Target, a poly-gamma-glutamate biosynthesis protein from Eubacteriales: MNEELRKIILEDKEYYYGKGLKRVYRIITHNPLYQRGRYIIVARKAGYYSLNSDSIIHKLLCFHYTRKKNILGEKLGIELGPSVFGRRIKIYHNNIVVNGGAIIGDDCELYGDNCIGNKGSSSASLEAPILGNGVSLGVGAKVIGKIKIADNVKVSSCSLVNKNIDEKGSLYGGVPAKLIKNCNR

Starting nanobody: QVQLQESGGGLVQAGGSLRLSCAASGRTSSPYSTGWFRQAPGKEREFVAAVLVSRDVLYYADSVKGRFTISRDNAKNTVFLQMNSLKPEDTAVYYCAGSLRNIYSRTSYYYNYWGKGTQVTVSS

Here is the predicted structure of the unmutated complex.
């Protein structure tokens, strides 16, 4: 397994799985945080083997992890493109839909019931959002269309972002989302 | 199927500039992403800059923001890295990488196609 991928997965395990007896407890109780961690890790492996499928073994691994991603995703209500999100993504609650054309930076936080998608055209992969690093989406926030969101932007719960957000660290909210606080500090 | 060839490396004094080129051949379509990575002796390969060509979006590592500029010439299937205000810590082998799929641009293992690398040496 690739060294860089191994390190990224270790970051996910530290957050989602915990250590020692805490990890055992999460496994035995079918803890939702542990299950979301499983999804993230399986999604990363599916993405890796999808892009590195030159051997029959890698093709079988791609099939295996893609199937596993789909099964877990159905149970959690999570559809996340396997190659489109950065390191240390935190998914706090279920029901996440992210279009395969979207890009999500490092250290992003999804609080649940989020949609990051296009407007539904046939050129959909080119019309999906691009999120910078450290972007936070409150519960029920939606990000739709061919837009870019700057680093460290926070989106309030139940908001709809349908236009670019250029100022780093700002807070947006509402339907449609508008600037609440210009906070680049 | 896609072949990448870097050029423009060399020796330069601190504060100087170099322009790296990455020419793509073999396939006529532009990659979804084209990126620059570098590896110094004894260190792991690190992300430098990338362009998501399908969206014309540019990414930079924090260590090079404001000093390096990535650009592209679609007519020639070429991506450039203009490196200004070079520092000795920028000394590394610079690799061009490409992907024909939509990917998160900062991780090296999502790139399918790699050049052989070009040495950049910055003397103090």
């Amino acid at each position: 397994m690739n060294e860089e991928l191994r390190k990224i997965i270790l970051e996910d395990k530290e957050y989602y799985y915990g250590k020692g007896l805490k990890r055992v407890y999460r496994i035995i109780t079918h803890n939702p945080l542990y299950q979301r961690g499983r999804y993230i890790i399986v999604a990363r492996k599916a993405g890796y083997y999808s892009l590195n499928s030159d051997s029959i073994i890698h093709k079988l691994l791609c099939f295996h992890y893609t199937r596993k991603k789909n099964i877990l995703g159905e149970k959690l209500g999570i559809e996340l493109g396997p190659s489109v999100f950065g390191r240390r993504i935190k998914i706090y609650h279920n029901n996440i839909v992210v279009n395969g054309g979207a890009i999500i930076g490092d250290d992003c936080e999804l609080y649940g019931d989020n949609c990051i998608g296009n407007k539904g055209s046939s050129s959909a992969s080119l019309e999906a959002p691009i999120l910078g690093n450290g972007v936070s989406l409150g519960v029920g926030a939606k990000v739709i269309g061919k837009i870019k969101i700057a680093d460290n932007v926070k989106v309030s719960s139940c908001s709809l972002v349908n236009k670019n957000i250029d100022e780093k660290g700002s807070l947006y909210g509402g339907v449609p989302a508008k600037l609440i606080k210009n906070c680049n500090r | 199927q896609v072949q990448l060839q870097e050029s423009g490396g060399g020796l330069v004094q601190a504060g100087g500039s170099l322009r790296l080129s990455c020419a793509a051949s073999g396939r006529t379509s532009s990659p979804y992403s084209t990126g620059w990575f570098r590896q110094a002796p004894g260190k792991e390969r690190e992300f430098v800059a990338a362009v998501l060509v399908s969206r014309d979006v540019l990414y930079y590592a924090d260590s090079v923001k404001g000093r390096f500029t990535i650009s592209r010439d679609n007519a020639k299937n070429t991506v450039f890295l203009q490196m200004n205000s070079l520092k000795p810590e920028d000394t590394a082998v610079y690799y061009c990488a490409g992907s024909l799929r939509n990917i998160y641009s900062r991780t090296s293992y999502y790139y399918n196609y790699w050049g052989k690398g070009t040495q950049v040496t910055v003397s103090s």

The site combines helices, including target E4, I8, Y48 and L51, with loops around target S83, G101 and I130. The nanobody reaches it mainly through its CDR3 and CDR2 loops. Numbering runs sequentially along each chain, without an antibody scheme. All structures and outcomes here are computed, and none has been checked by experiment.

## Design 1

What does Y109->L do in CDR3?

Result: Computed binding goes up, and this becomes the working design. Leucine gives up tyrosine's contacts with target N2 and I8 but still lies against E4, L5 and Y48. A purely nonpolar side chain may suit this helical patch.

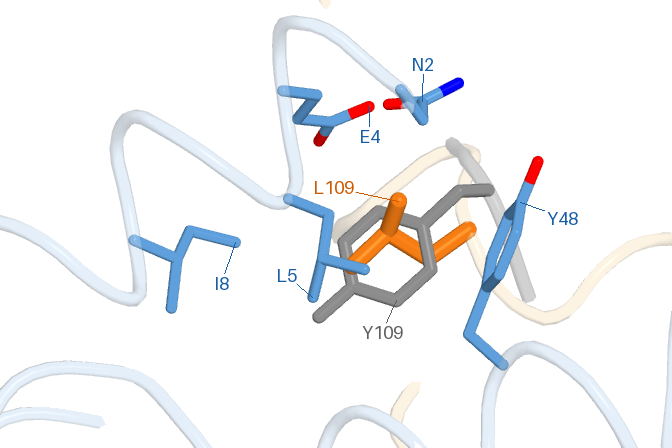
Y109->L beside target L5 and Y48, with the old side chain gray, the new orange and target residues blue. In every panel, a dashed line is a polar contact in that particular model; a bond that most other predictions lack is treated as absent in the text.

## Design 2

How does L52->W in CDR2 fare alongside I103->R, S108->M and Y111->R in CDR3?

Result: Computed binding falls sharply, with no reliable placement on the target. Binder S108 hydrogen-bonds to target E4, which methionine's side chain cannot do, but any of the four swaps could be responsible.

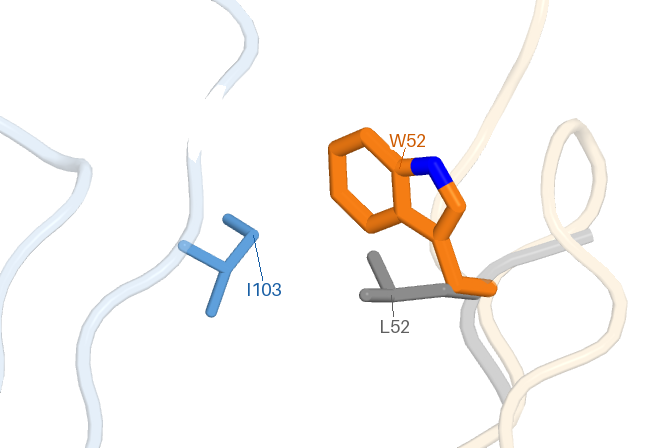
L52->W near target I103, overlaid on the earlier pose.

## Design 3

What about Y110->M alone, in CDR3?

Result: Computed binding drops steeply. Tyrosine covers target G47, Y48, L51 and S83, whereas flexible methionine only grazes the last two. Binder Y104 also loses its backbone hydrogen bond to target S83, suggesting that position 110 steadies the loop.

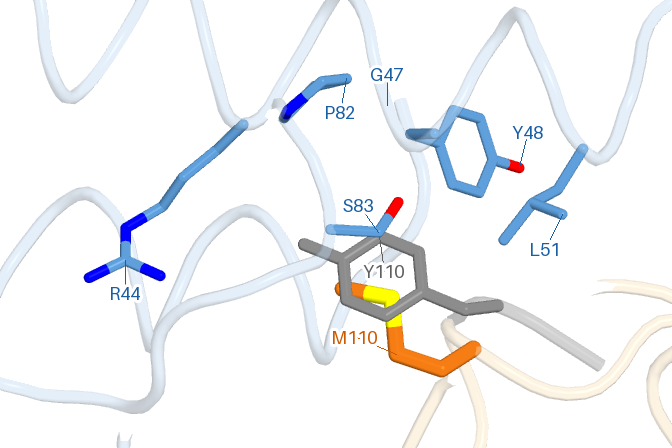
Y110->M near target Y48, L51 and S83.

## Design 4

What follows from S54->E, R101->K, I103->V and R106->L?

Result: Computed binding goes far down. Lysine preserves arginine's contacts, while glutamate and valine add packing. Leucine loses the hydrogen bond to target N133, but the contacts hardly explain so large a fall.

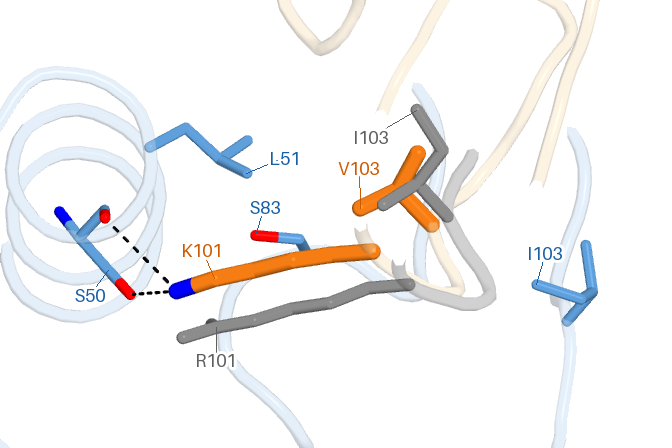
R101->K and I103->V near target S50, L51 and S83.

## Design 5

How does V57->T in CDR2 combine with S105->P and T107->F in CDR3?

Result: Computed binding rises, and all three swaps join the working design. Phenylalanine trades a hydrogen bond to target E4 for packing against I8, G86 and R87. Proline meets target I103 and may stiffen the loop, while threonine's hydroxyl bonds to target K148. The credit cannot be divided.

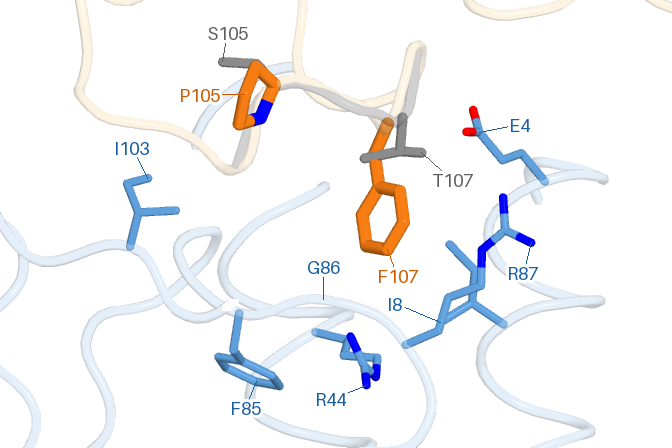
T107->F and S105->P near target I8, R87 and I103.

## Design 6

What happens with R55->K, T57->H, R101->T and Y110->K?

Result: There is a large drop in computed binding, and the pose shifts. Lysine at 55 keeps none of arginine's hold on target A128, I130 and K146. Hydrogen bonds to target K148 and S50 also vanish, so several anchors go together.

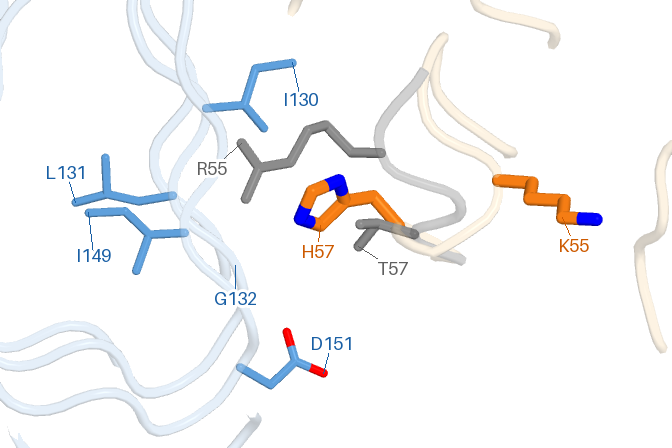
R55->K and T57->H near target I130, with the old binder overlaid on the new pose.

## Design 7

Where does Y32->D in CDR1, with R101->K, F107->Y and N112->Q, lead?

Result: Computed binding goes down. The new tyrosine hydrogen-bonds to target D106 and the R87 backbone. However, aspartate loses the packing on target L126 and lysine the bond to S50, which may outweigh those gains.

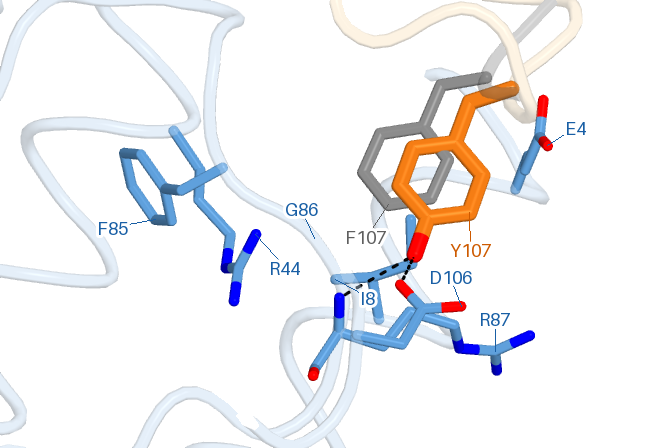
F107->Y near target R87 and D106.

## Design 8

What does L109->V do by itself?

Result: Computed binding holds about level, so leucine stays. The shorter valine loses target L5 and the backbone bond to N52, but keeps E4 and Y48 and picks up N2. This patch seems to accept nonpolar side chains of different sizes.

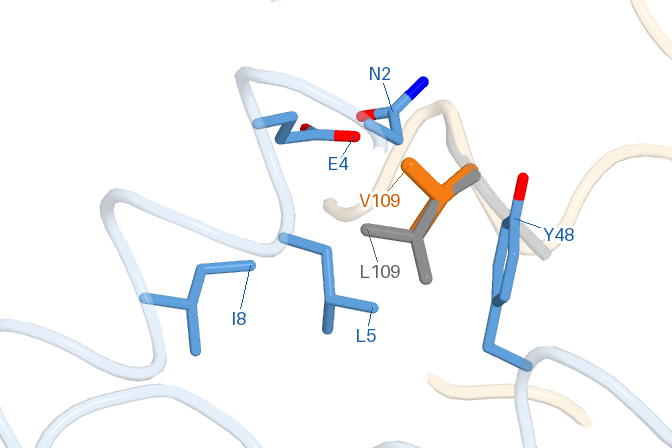
L109->V near target N2, E4 and Y48.

## Design 9

How do Y32->W, R55->V, R106->K and F107->Y fare together?

Result: Computed binding sinks far below the working design's. Lysine forms a salt bridge with target D106, yet positions 32 and 55 both lose steady contact. Valine has neither arginine's reach nor its hydrogen-bonding side chain, a plausible part of the cost.

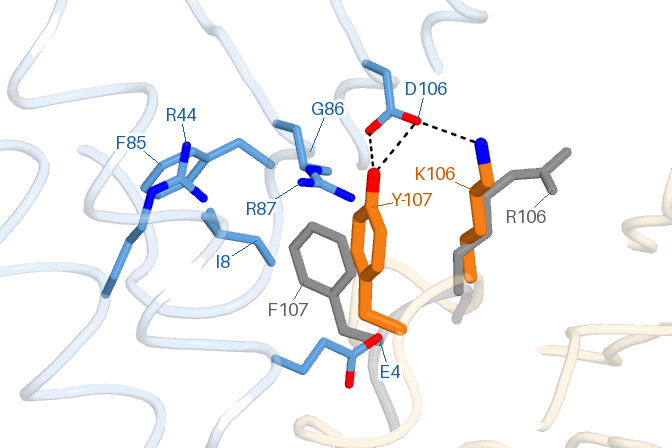
F107->Y and R106->K near target R87 and D106.

## Design 10

What comes of Y104->H, F107->L and Y110->L, all in CDR3?

Result: Computed binding declines heavily. Histidine loses tyrosine's hydrogen bond to target D106 and much of its packing, including V84 and I103. Leucine at 107 retains only target R87. The smaller side chains probably leave this surface underfilled.

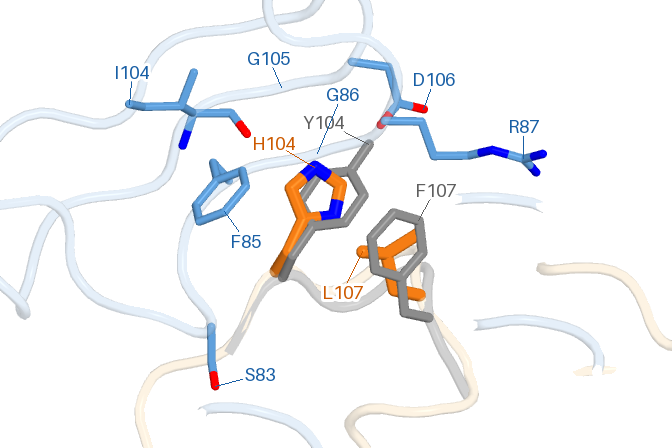
Y104->H and F107->L near target F85, R87 and D106.

## Design 11

And I103->V, Y104->L, S108->P and Y110->S?

Result: Down goes computed binding, by a wide margin. Leucine loses the hydrogen bonds to target S83 and D106, and serine scarcely reaches the target. Proline, lacking both a hydroxyl and a backbone NH, cannot reproduce S108's bonds to target E4.

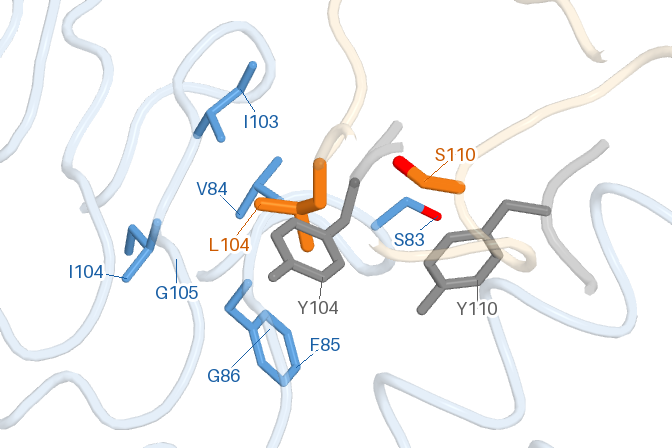
Y104->L and Y110->S near target S83, V84 and F85.

## Design 12

What is the effect of R55->Q, L109->D and Y110->D?

Result: Computed binding is much lower. Glutamine loses the bond to the target A128 backbone. Both aspartates find hydrogen bonds, but position 109 no longer packs against target L5 or Y48. Negative charge near target E4 and these nonpolar surfaces is probably costly.

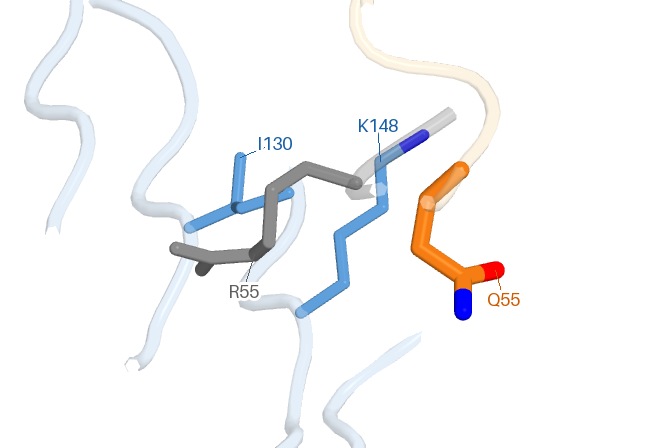
R55->Q near target I130 and K148, with the old binder overlaid on the new pose.

## Design 13

How does Y110->I fare alone?

Result: Computed binding is essentially unchanged, and tyrosine stays. Isoleucine keeps target L51 and exchanges S83 for V84. A ring is evidently optional here, and a stiff, branched side chain may fill the space better than methionine does in an earlier background.

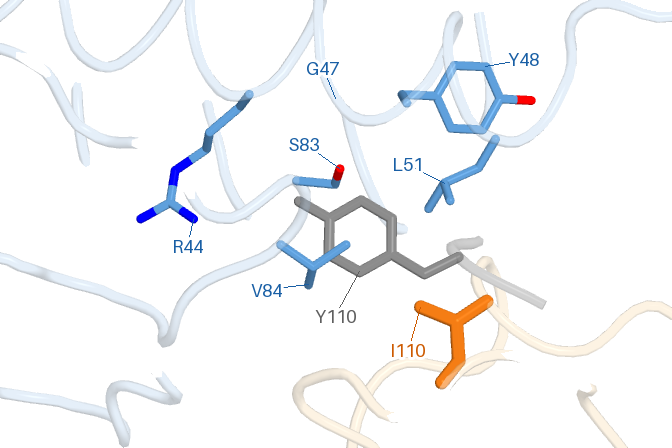
Y110->I near target L51, S83 and V84.

## Design 14

What if Y110->I comes with Y59->I in CDR2 and S108->Y?

Result: Computed binding plunges, and no dependable pose emerges. Since Y110->I is tolerated alone, suspicion falls on the other swaps. Binder Y59 only brushes the target, whereas a bulky ring at 108 could disrupt serine's bonds to target E4.

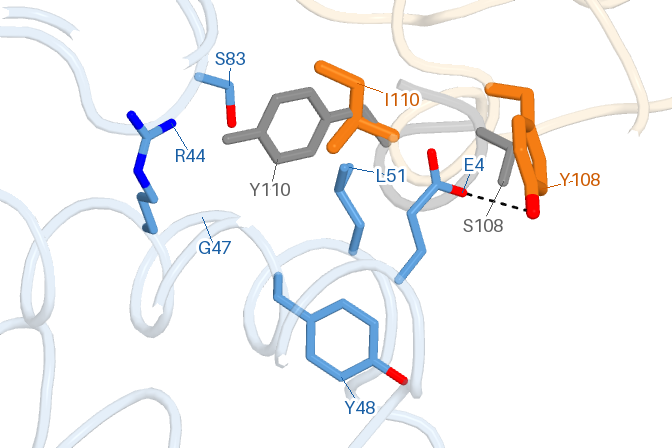
Y110->I and S108->Y near target E4 and L51.

## Design 15

What do S54->G, T57->E, Y104->V and F107->Y bring?

Result: Computed binding decreases. Valine keeps the backbone bond to target S83 but loses much of tyrosine's packing, and glutamate loses the hydrogen bond to target K148. The bond to target D106 now comes from position 107, apparently without making up the difference.

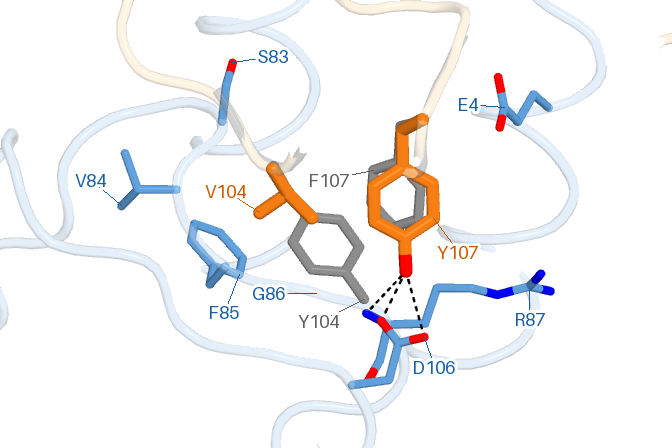
Y104->V and F107->Y near target S83, F85 and D106.

## Design 16

How does T34->V in CDR1 combine with S54->E, I103->V and L109->F?

Result: Computed binding goes up, and all four swaps are kept. Phenylalanine covers target N2 and I8 as well as E4, L5 and Y48, regaining the original tyrosine's reach without its hydroxyl. Glutamate rests against target L126 and V103 against target S83, while V34 makes no steady contact. No swap is isolated as the cause.

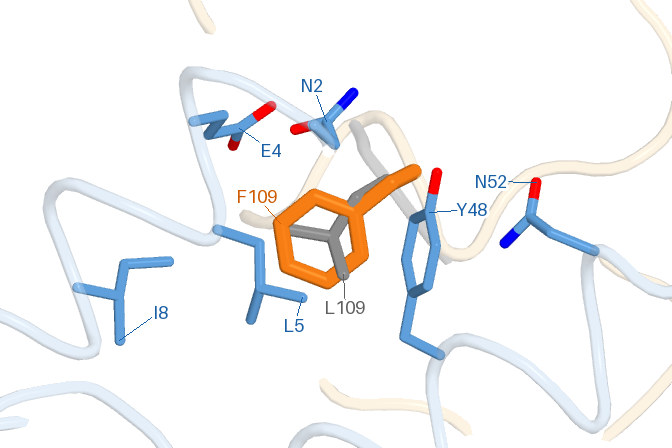
L109->F near target L5, I8 and Y48.

## What the target asks for

Design 16 is the best overall, with computed binding far above the start: QVQLQESGGGLVQAGGSLRLSCAASGRTSSPYSVGWFRQAPGKEREFVAAVLVERDTLYYADSVKGRFTISRDNAKNTVFLQMNSLKPEDTAVYYCAGSLRNVYPRFSFYYNYWGKGTQVTVSS

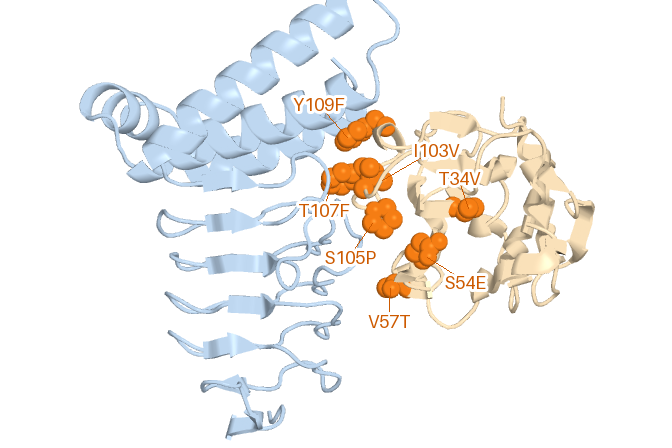
The final complex, with the target pale blue, the binder pale orange and side chains that differ from the start as orange spheres.

The predictions favor a CDR3 that covers the site with nonpolar and aromatic side chains. These are tyrosine at 104 along the target's S83 to G86 loop, phenylalanine at 107 against target I8 and R87, and a hydrophobic residue at 109 against target Y48. Tyrosine or isoleucine suits position 110, beside target L51.

Around this core, they favor binder S108 bonding to target E4, R101 to S50, and N102 to the backbone around G101. In CDR2, R55 reaches the target backbone and T57 bonds to K148.

They disfavor methionine at 110. On weaker evidence from combined swaps, they also argue against shrinking Y104, replacing R55 or S108, and placing acidic residues at 109 and 110.